# Designing a nanobody against stage 0 sporulation protein A

Target, stage 0 sporulation protein A: MRARTRDFLRSLNIGPWLIGFNMLGDAIDAAEGQHSGGLIGCYDYLSGKYGRDRKRLDDDIRRAVGIAWREQCHVMEKVMGRPLNRPPSPKDFIYAAAEYLNQIEEEEMMN

Starting nanobody binder, numbered sequentially along the chain: DVQLVESGGGLVQAGGSLGLSCAASGTIFRVIGMGWYRQAPGKQREMVATSLSVGLTDYADSAKGRFTISRDNAKNTVYLQMNSLKPEDTAVYYCNYKTYDPSDTDYNYWGQGTQVTVSS

All structures here are computer models, and the effects on binding are predicted from their interfaces rather than measured.

## Step 1: Positions 56 and 100

Mutating the binder from L to F at position 56 and Y to S at position 100 is predicted to weaken binding greatly. Originally, binder L56 rests against target Y100, while the binder's own Y100 lies against target R6 and R10 and hydrogen-bonds to D7. The variant cannot be placed reliably, but serine is probably too short to replace that tyrosine. The starting design is kept.

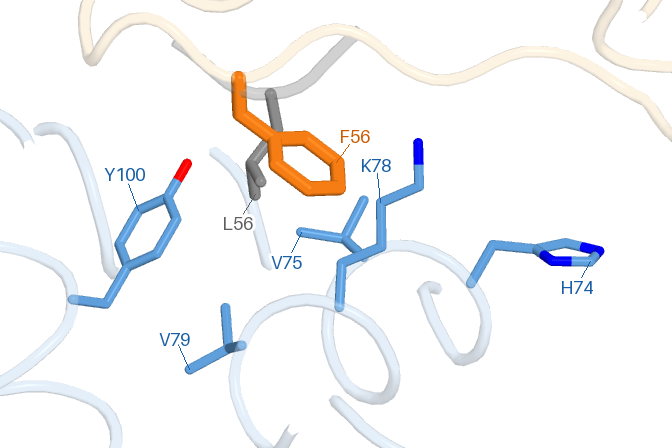
L to F at position 56, with the old side chain gray, the new one orange and target residues, including V75, V79 and Y100, blue. Throughout, dashed lines are the polar contacts of just the one model drawn; some don't hold up in repeat predictions, and the text doesn't count them.

## Step 2: Positions 30 and 58

With R to V at position 30 and D to E at position 58, the nanobody is predicted to bind worse. Binder R30 forms a salt bridge with target D7, which valine cannot do. Binder D58 hydrogen-bonds to target H74, and the longer glutamate may alter that geometry. No dependable model shows the new contacts, and both mutations are dropped.

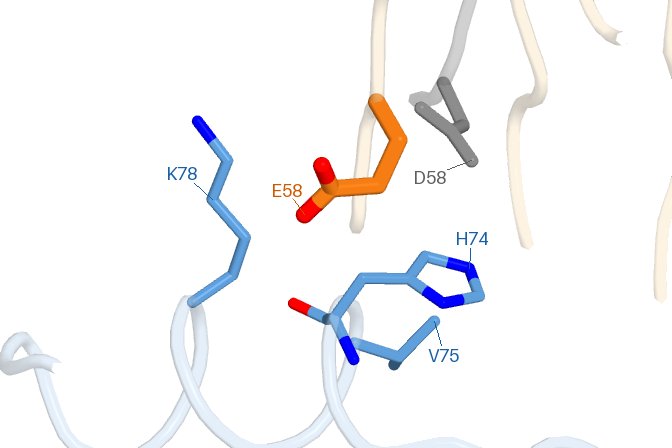
D to E at position 58, beside target H74, V75 and K78.

## Step 3: Positions 30 and 54

R to Y at position 30 and V to Y at position 54 are together expected to hurt considerably. The charge facing target D7 disappears, and a large ring replaces a valine nestled against target D7, F8 and Y100. Crowding is plausible, although the variant's placement is uncertain. The starting design remains the best so far.

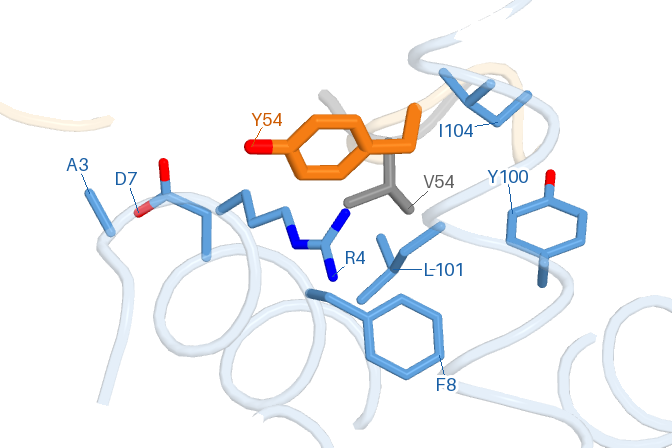
V to Y at position 54, with target residues including D7, F8 and Y100.

## Step 4: Positions 52 and 54

After L to Y at position 52 and V to I at position 54, predicted binding is essentially unchanged. Binder Y52 keeps leucine's contacts with target S11 and V75 and adds a hydrogen bond to Q72. Binder I54 retains the backbone hydrogen bond to target Y100 but no longer packs against it. The effects may cancel or may both be small, and the pair is not adopted.

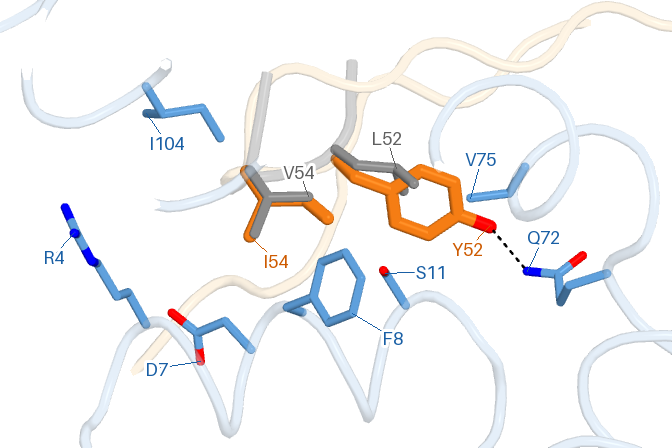
L to Y at position 52 and V to I at position 54, near target F8, S11, Q72 and V75.

## Step 5: Positions 52 and 98

Combining L to Y at position 52 with K to R at position 98 is predicted to strengthen binding greatly. Binder Y52 again hydrogen-bonds to target Q72. Where K98 had no consistent partner, binder R98 hydrogen-bonds to target N13 and the backbone of R10, probably because its broad guanidinium group can donate in several directions. Elsewhere, binder L56 gains packing against target V79, and binder D106 against target R10.

Comparison with step 4 points toward arginine, although neither mutation is tested alone. Both are carried forward in the best design so far.

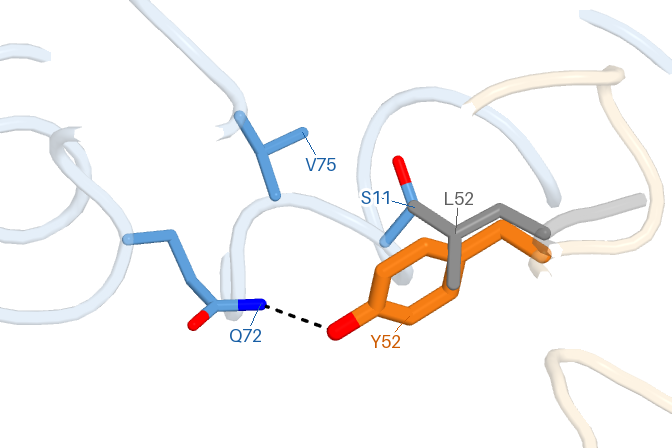
L to Y at position 52, with target S11, Q72 and V75.

## Step 6: Positions 104 and 106

With D to E at position 104 and D to E at position 106, the modelled interface improves. Binder E104 preserves the salt bridges to target R6 and R10 and now also packs against R6. Binder E106, like the aspartate before it, pairs with target R10 and touches W17. An extra methylene may let these acids reach their partners more comfortably while burying more surface. Both mutations join the best design so far.

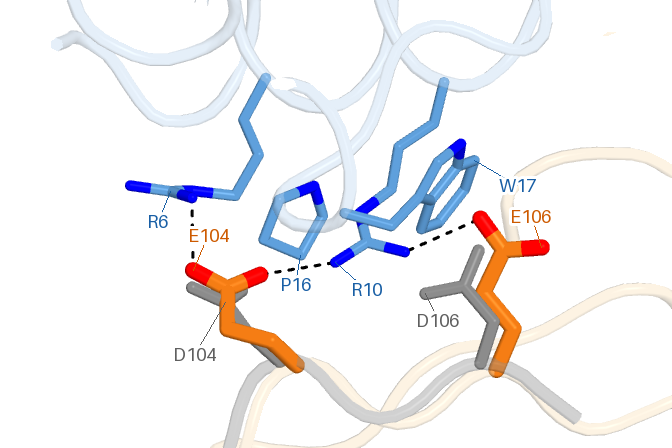
D to E at positions 104 and 106, with target R6, R10, P16 and W17.

## Step 7: Positions 32 and 58

A variant carrying I to T at position 32 and D to R at position 58 is predicted to bind much worse. In the best design so far, binder I32 leans on target R10 and binder D58 hydrogen-bonds to target H74. Threonine offers less nonpolar surface, and arginine reverses the charge beside the histidine. Either could matter, but no reliable complex emerges, and the variant is discarded.

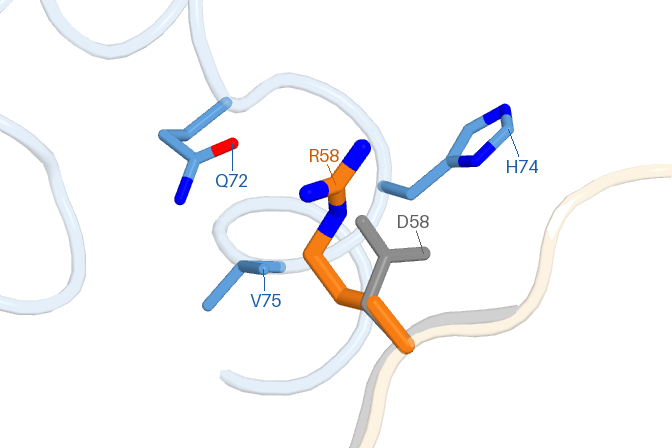
D to R at position 58, overlaid on the earlier design's pose beside target Q72, H74 and V75.

## Step 8: Positions 56 and 100

L to Y at position 56 and Y to L at position 100 are expected to hurt badly as a pair. Binder L56 sits among target F8, V75, V79 and Y100, a hydrophobic patch that may not suit a larger ring with a polar tip. Leucine at binder position 100 has no hydroxyl to offer target D7. The new contacts are uncertain, and neither mutation is kept.

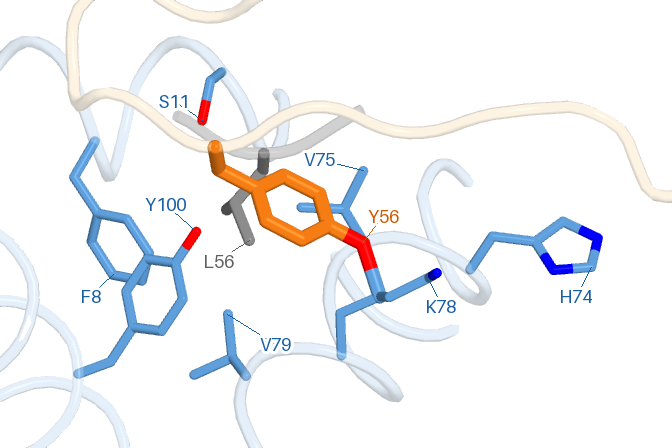
L to Y at position 56, among target F8, V75, V79 and Y100.

## Step 9: Positions 55 and 100

Changing G to W at position 55 and Y to Q at position 100 is predicted to weaken binding sharply. Binder G55 only grazes target Y100, yet tryptophan there could distort the loop. Glutamine can hydrogen-bond but lacks the flat ring that lay against target R6 and R10. Without a trustworthy placement these remain inferences, and the pair is set aside.

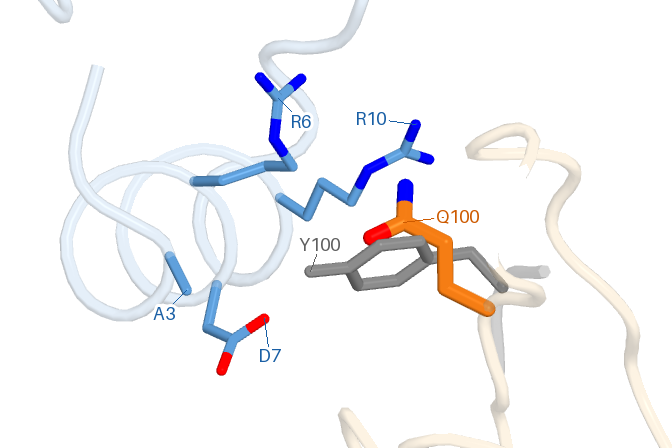
Y to Q at position 100, superimposed on the earlier design's pose near target R6, D7 and R10.

## Step 10: Positions 30 and 104

With R to G at position 30 and E to K at position 104, the modelled interface deteriorates severely. Glycine gives up the salt bridge to target D7. Lysine still touches target R6, but the bridges to R6 and R10 vanish. Binder R98 also loses its hydrogen bonds and sits near the like charge of target R10, while binder Y100 slips off that residue. Charge matching along this helix appears important, so the best design so far stands.

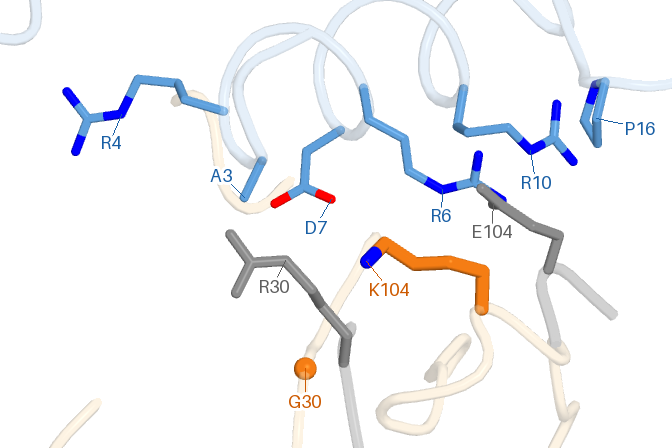
R to G at position 30 and E to K at position 104, with target R6, D7, R10 and P16.

## Step 11: Positions 32 and 98

I to T at position 32 with R to E at position 98 gives a nanobody predicted to bind far worse. Threonine shrinks the side chain resting on target R10, and glutamate cannot replace arginine as a donor to the R10 backbone. Another acid near the target's arginines is thus no sure benefit. The variant has no well-defined binding position and is not retained.

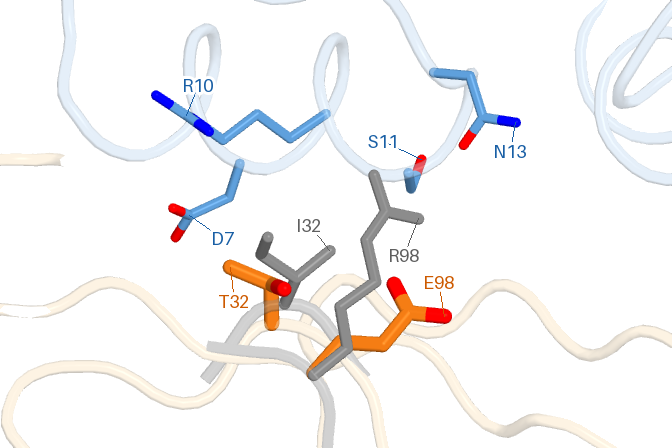
I to T at position 32 and R to E at position 98, laid onto the earlier design's pose near target R10, S11 and N13.

## Step 12: Positions 32 and 57

Introducing I to P at position 32 and T to I at position 57 is expected to hurt substantially. Locally, little looks amiss: proline contacts target D7 and R10, and binder I57 gains a backbone hydrogen bond to target K78. However, hydrogen bonds break between binder D58 and target H74, and between binder R98 and the target R10 backbone. The mutations may shift neighboring loops, and both are rejected.

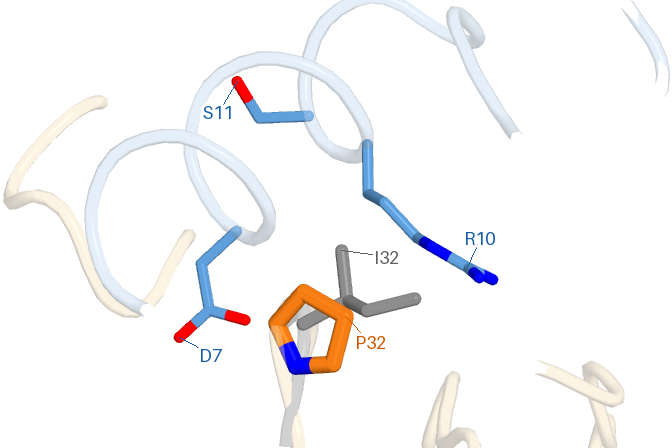
I to P at position 32, beside target D7, R10 and S11.

## Step 13: Positions 30 and 54

Pairing R to Y at position 30 with V to R at position 54 is predicted to weaken binding markedly. As in step 3, the salt-bridge partner of target D7 is removed and the compact valine against target F8 is enlarged. The new arginine apparently does not compensate, though its contacts cannot be modelled with confidence. The best design so far is unchanged.

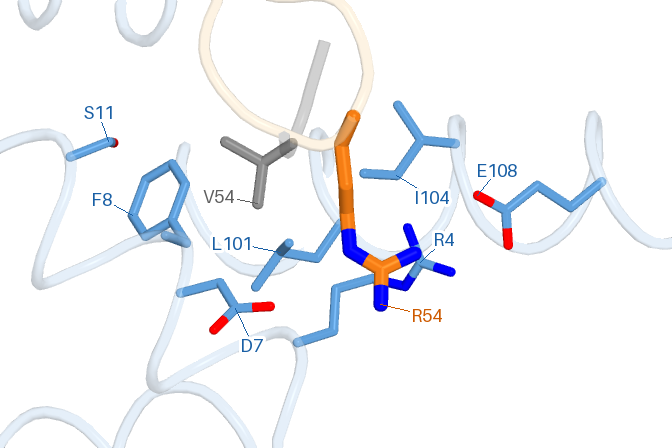
V to R at position 54, placed on the earlier design's pose near target D7, F8 and I104.

## Step 14: Positions 56 and 98

After L to M at position 56 and R to N at position 98, the nanobody is predicted to bind much worse. Methionine preserves leucine's hydrophobic contacts and adds a backbone hydrogen bond to target Y100. The short asparagine, by contrast, loses arginine's bonds to target R10 and N13. This suggests that reach matters at binder position 98, although the effects are not separated. Neither mutation is carried forward.

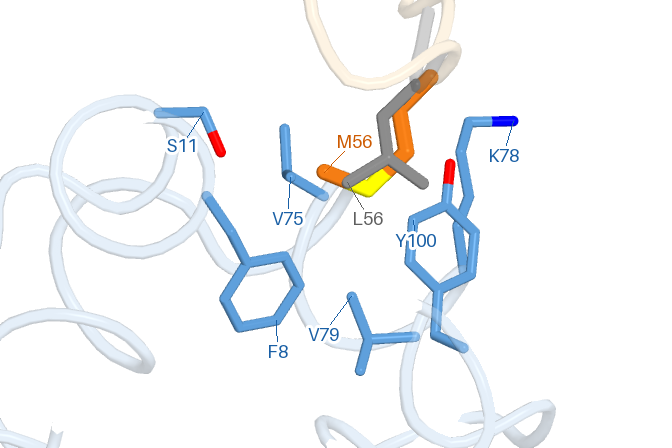
L to M at position 56, among target F8, V75, V79 and Y100.

## Step 15: Positions 56 and 58

With L to V at position 56 and D to Y at position 58, the modelled interface deteriorates greatly. The shorter valine touches target V75 and K78 but no longer F8, V79 or Y100. Binder Y58 rests against target H74 without aspartate's hydrogen bond. A new bond from binder Y52 to that histidine seems insufficient to offset these losses, and the variant is dropped.

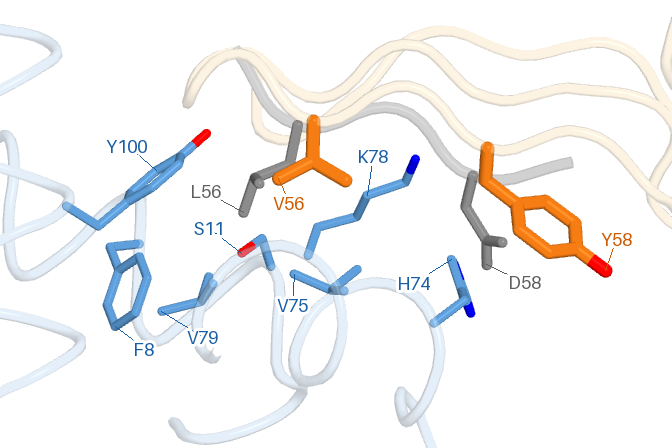
L to V at position 56 and D to Y at position 58, with target F8, H74, V75 and K78.

## Step 16: Positions 54 and 104

V to G at position 54 together with E to D at position 104 is expected to hurt a great deal. Glycine keeps the backbone hydrogen bond to target Y100 but has no side chain to press against D7 and F8. Aspartate keeps its salt bridges while losing the packing against target R6, and binder D58 disengages from target H74 and V75. A looser fit is the likely cause, and both mutations are discarded.

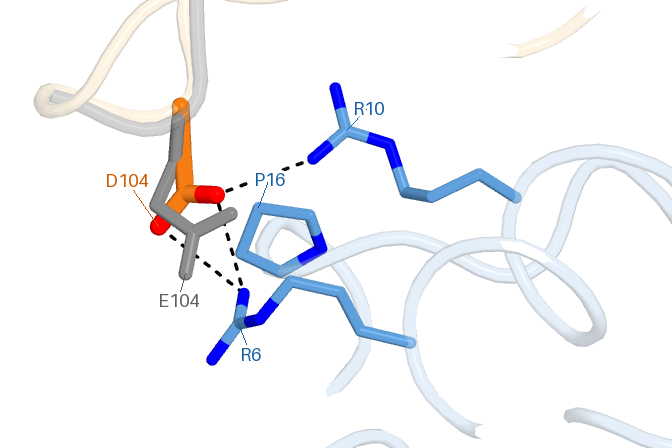
E to D at position 104, with target R6, R10 and P16.

## Step 17: Positions 100 and 104

Mutating Y to N at position 100 and E to D at position 104 is predicted to weaken binding severely. Both shorten side chains facing target R6 and R10, and no dependable complex results. Earlier designs accommodate D104, whereas every variant lacking binder Y100 fares poorly. The missing tyrosine is therefore the stronger suspect, though it is never replaced alone. The pair is not kept.

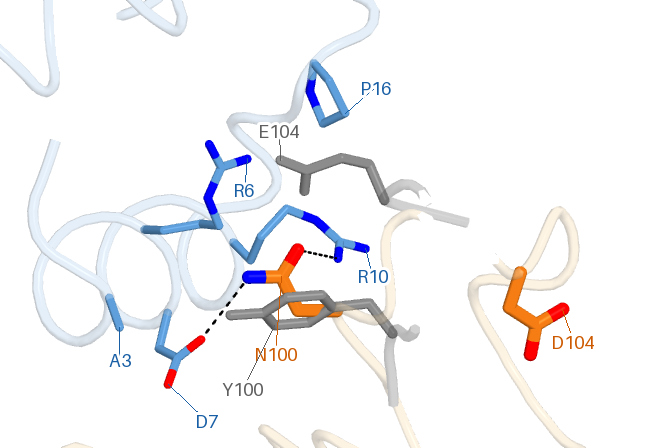
Y to N at position 100 and E to D at position 104, near target R6, D7, R10 and P16.

## Step 18: Positions 55 and 56

With G to L at position 55 and L to W at position 56, the design is predicted to bind far worse. Binder L55 takes over the contacts with target F8, V75 and Y100, while W56 lies against target K78 and Y100. Neither reaches target V79, and binder D58 loses its contact with target V75. So much packing remains that the contacts do not readily explain the size of the decline. The variant is rejected.

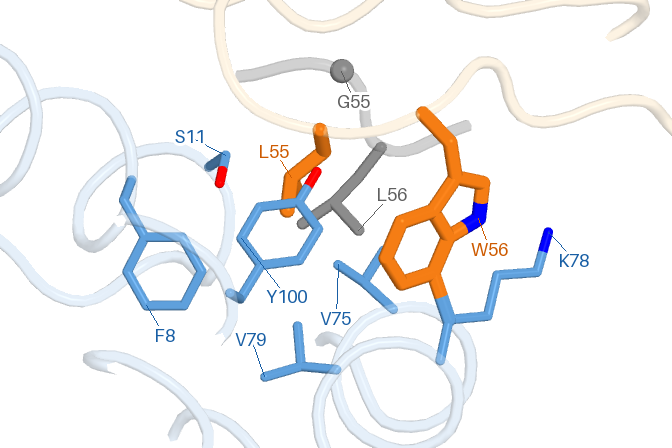
G to L at position 55 and L to W at position 56, with target F8, V75, K78 and Y100.

## The resulting design

The best design overall comes from step 6. It carries L to Y at position 52, K to R at position 98, and D to E at positions 104 and 106. It is predicted to bind far better than the start, with moderate confidence in the modelled interface.

Final sequence: DVQLVESGGGLVQAGGSLGLSCAASGTIFRVIGMGWYRQAPGKQREMVATSYSVGLTDYADSAKGRFTISRDNAKNTVYLQMNSLKPEDTAVYYCNYRTYDPSETEYNYWGQGTQVTVSS

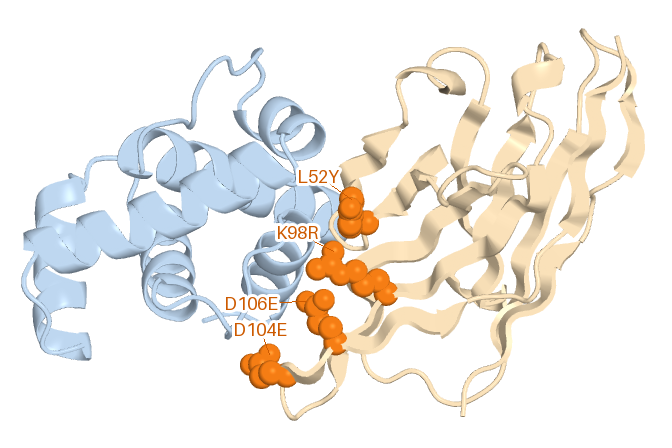
The whole final complex, with the target pale blue, the binder pale orange and the side chains that differ from the start as orange spheres.

## What this target wants from a binder

Around target R6, D7, R10 and N13, the predictions favor matched charges and long side chains. In the binder's CDR3 loop, these are glutamates at 104 and 106 for salt bridges, arginine at 98 for hydrogen bonds, and tyrosine at 100 to combine packing with a bond to target D7. In CDR1, binder R30 pairs with target D7 and binder I32 supports target R10.

Against the hydrophobic patch of target F8, V75, V79 and Y100, the models favor modest aliphatic side chains in CDR2: valine or perhaps isoleucine at 54 and leucine at 56, with glycine between them. Binder Y52 and D58 add hydrogen bonds to target Q72 and H74, respectively.

Because the mutations come in pairs, individual preferences are inferred. The predictions argue against removing or reversing the matched charges, replacing binder Y100 or I32, shortening R98, and making binder positions 54 to 56 either bulky or too small to reach the patch.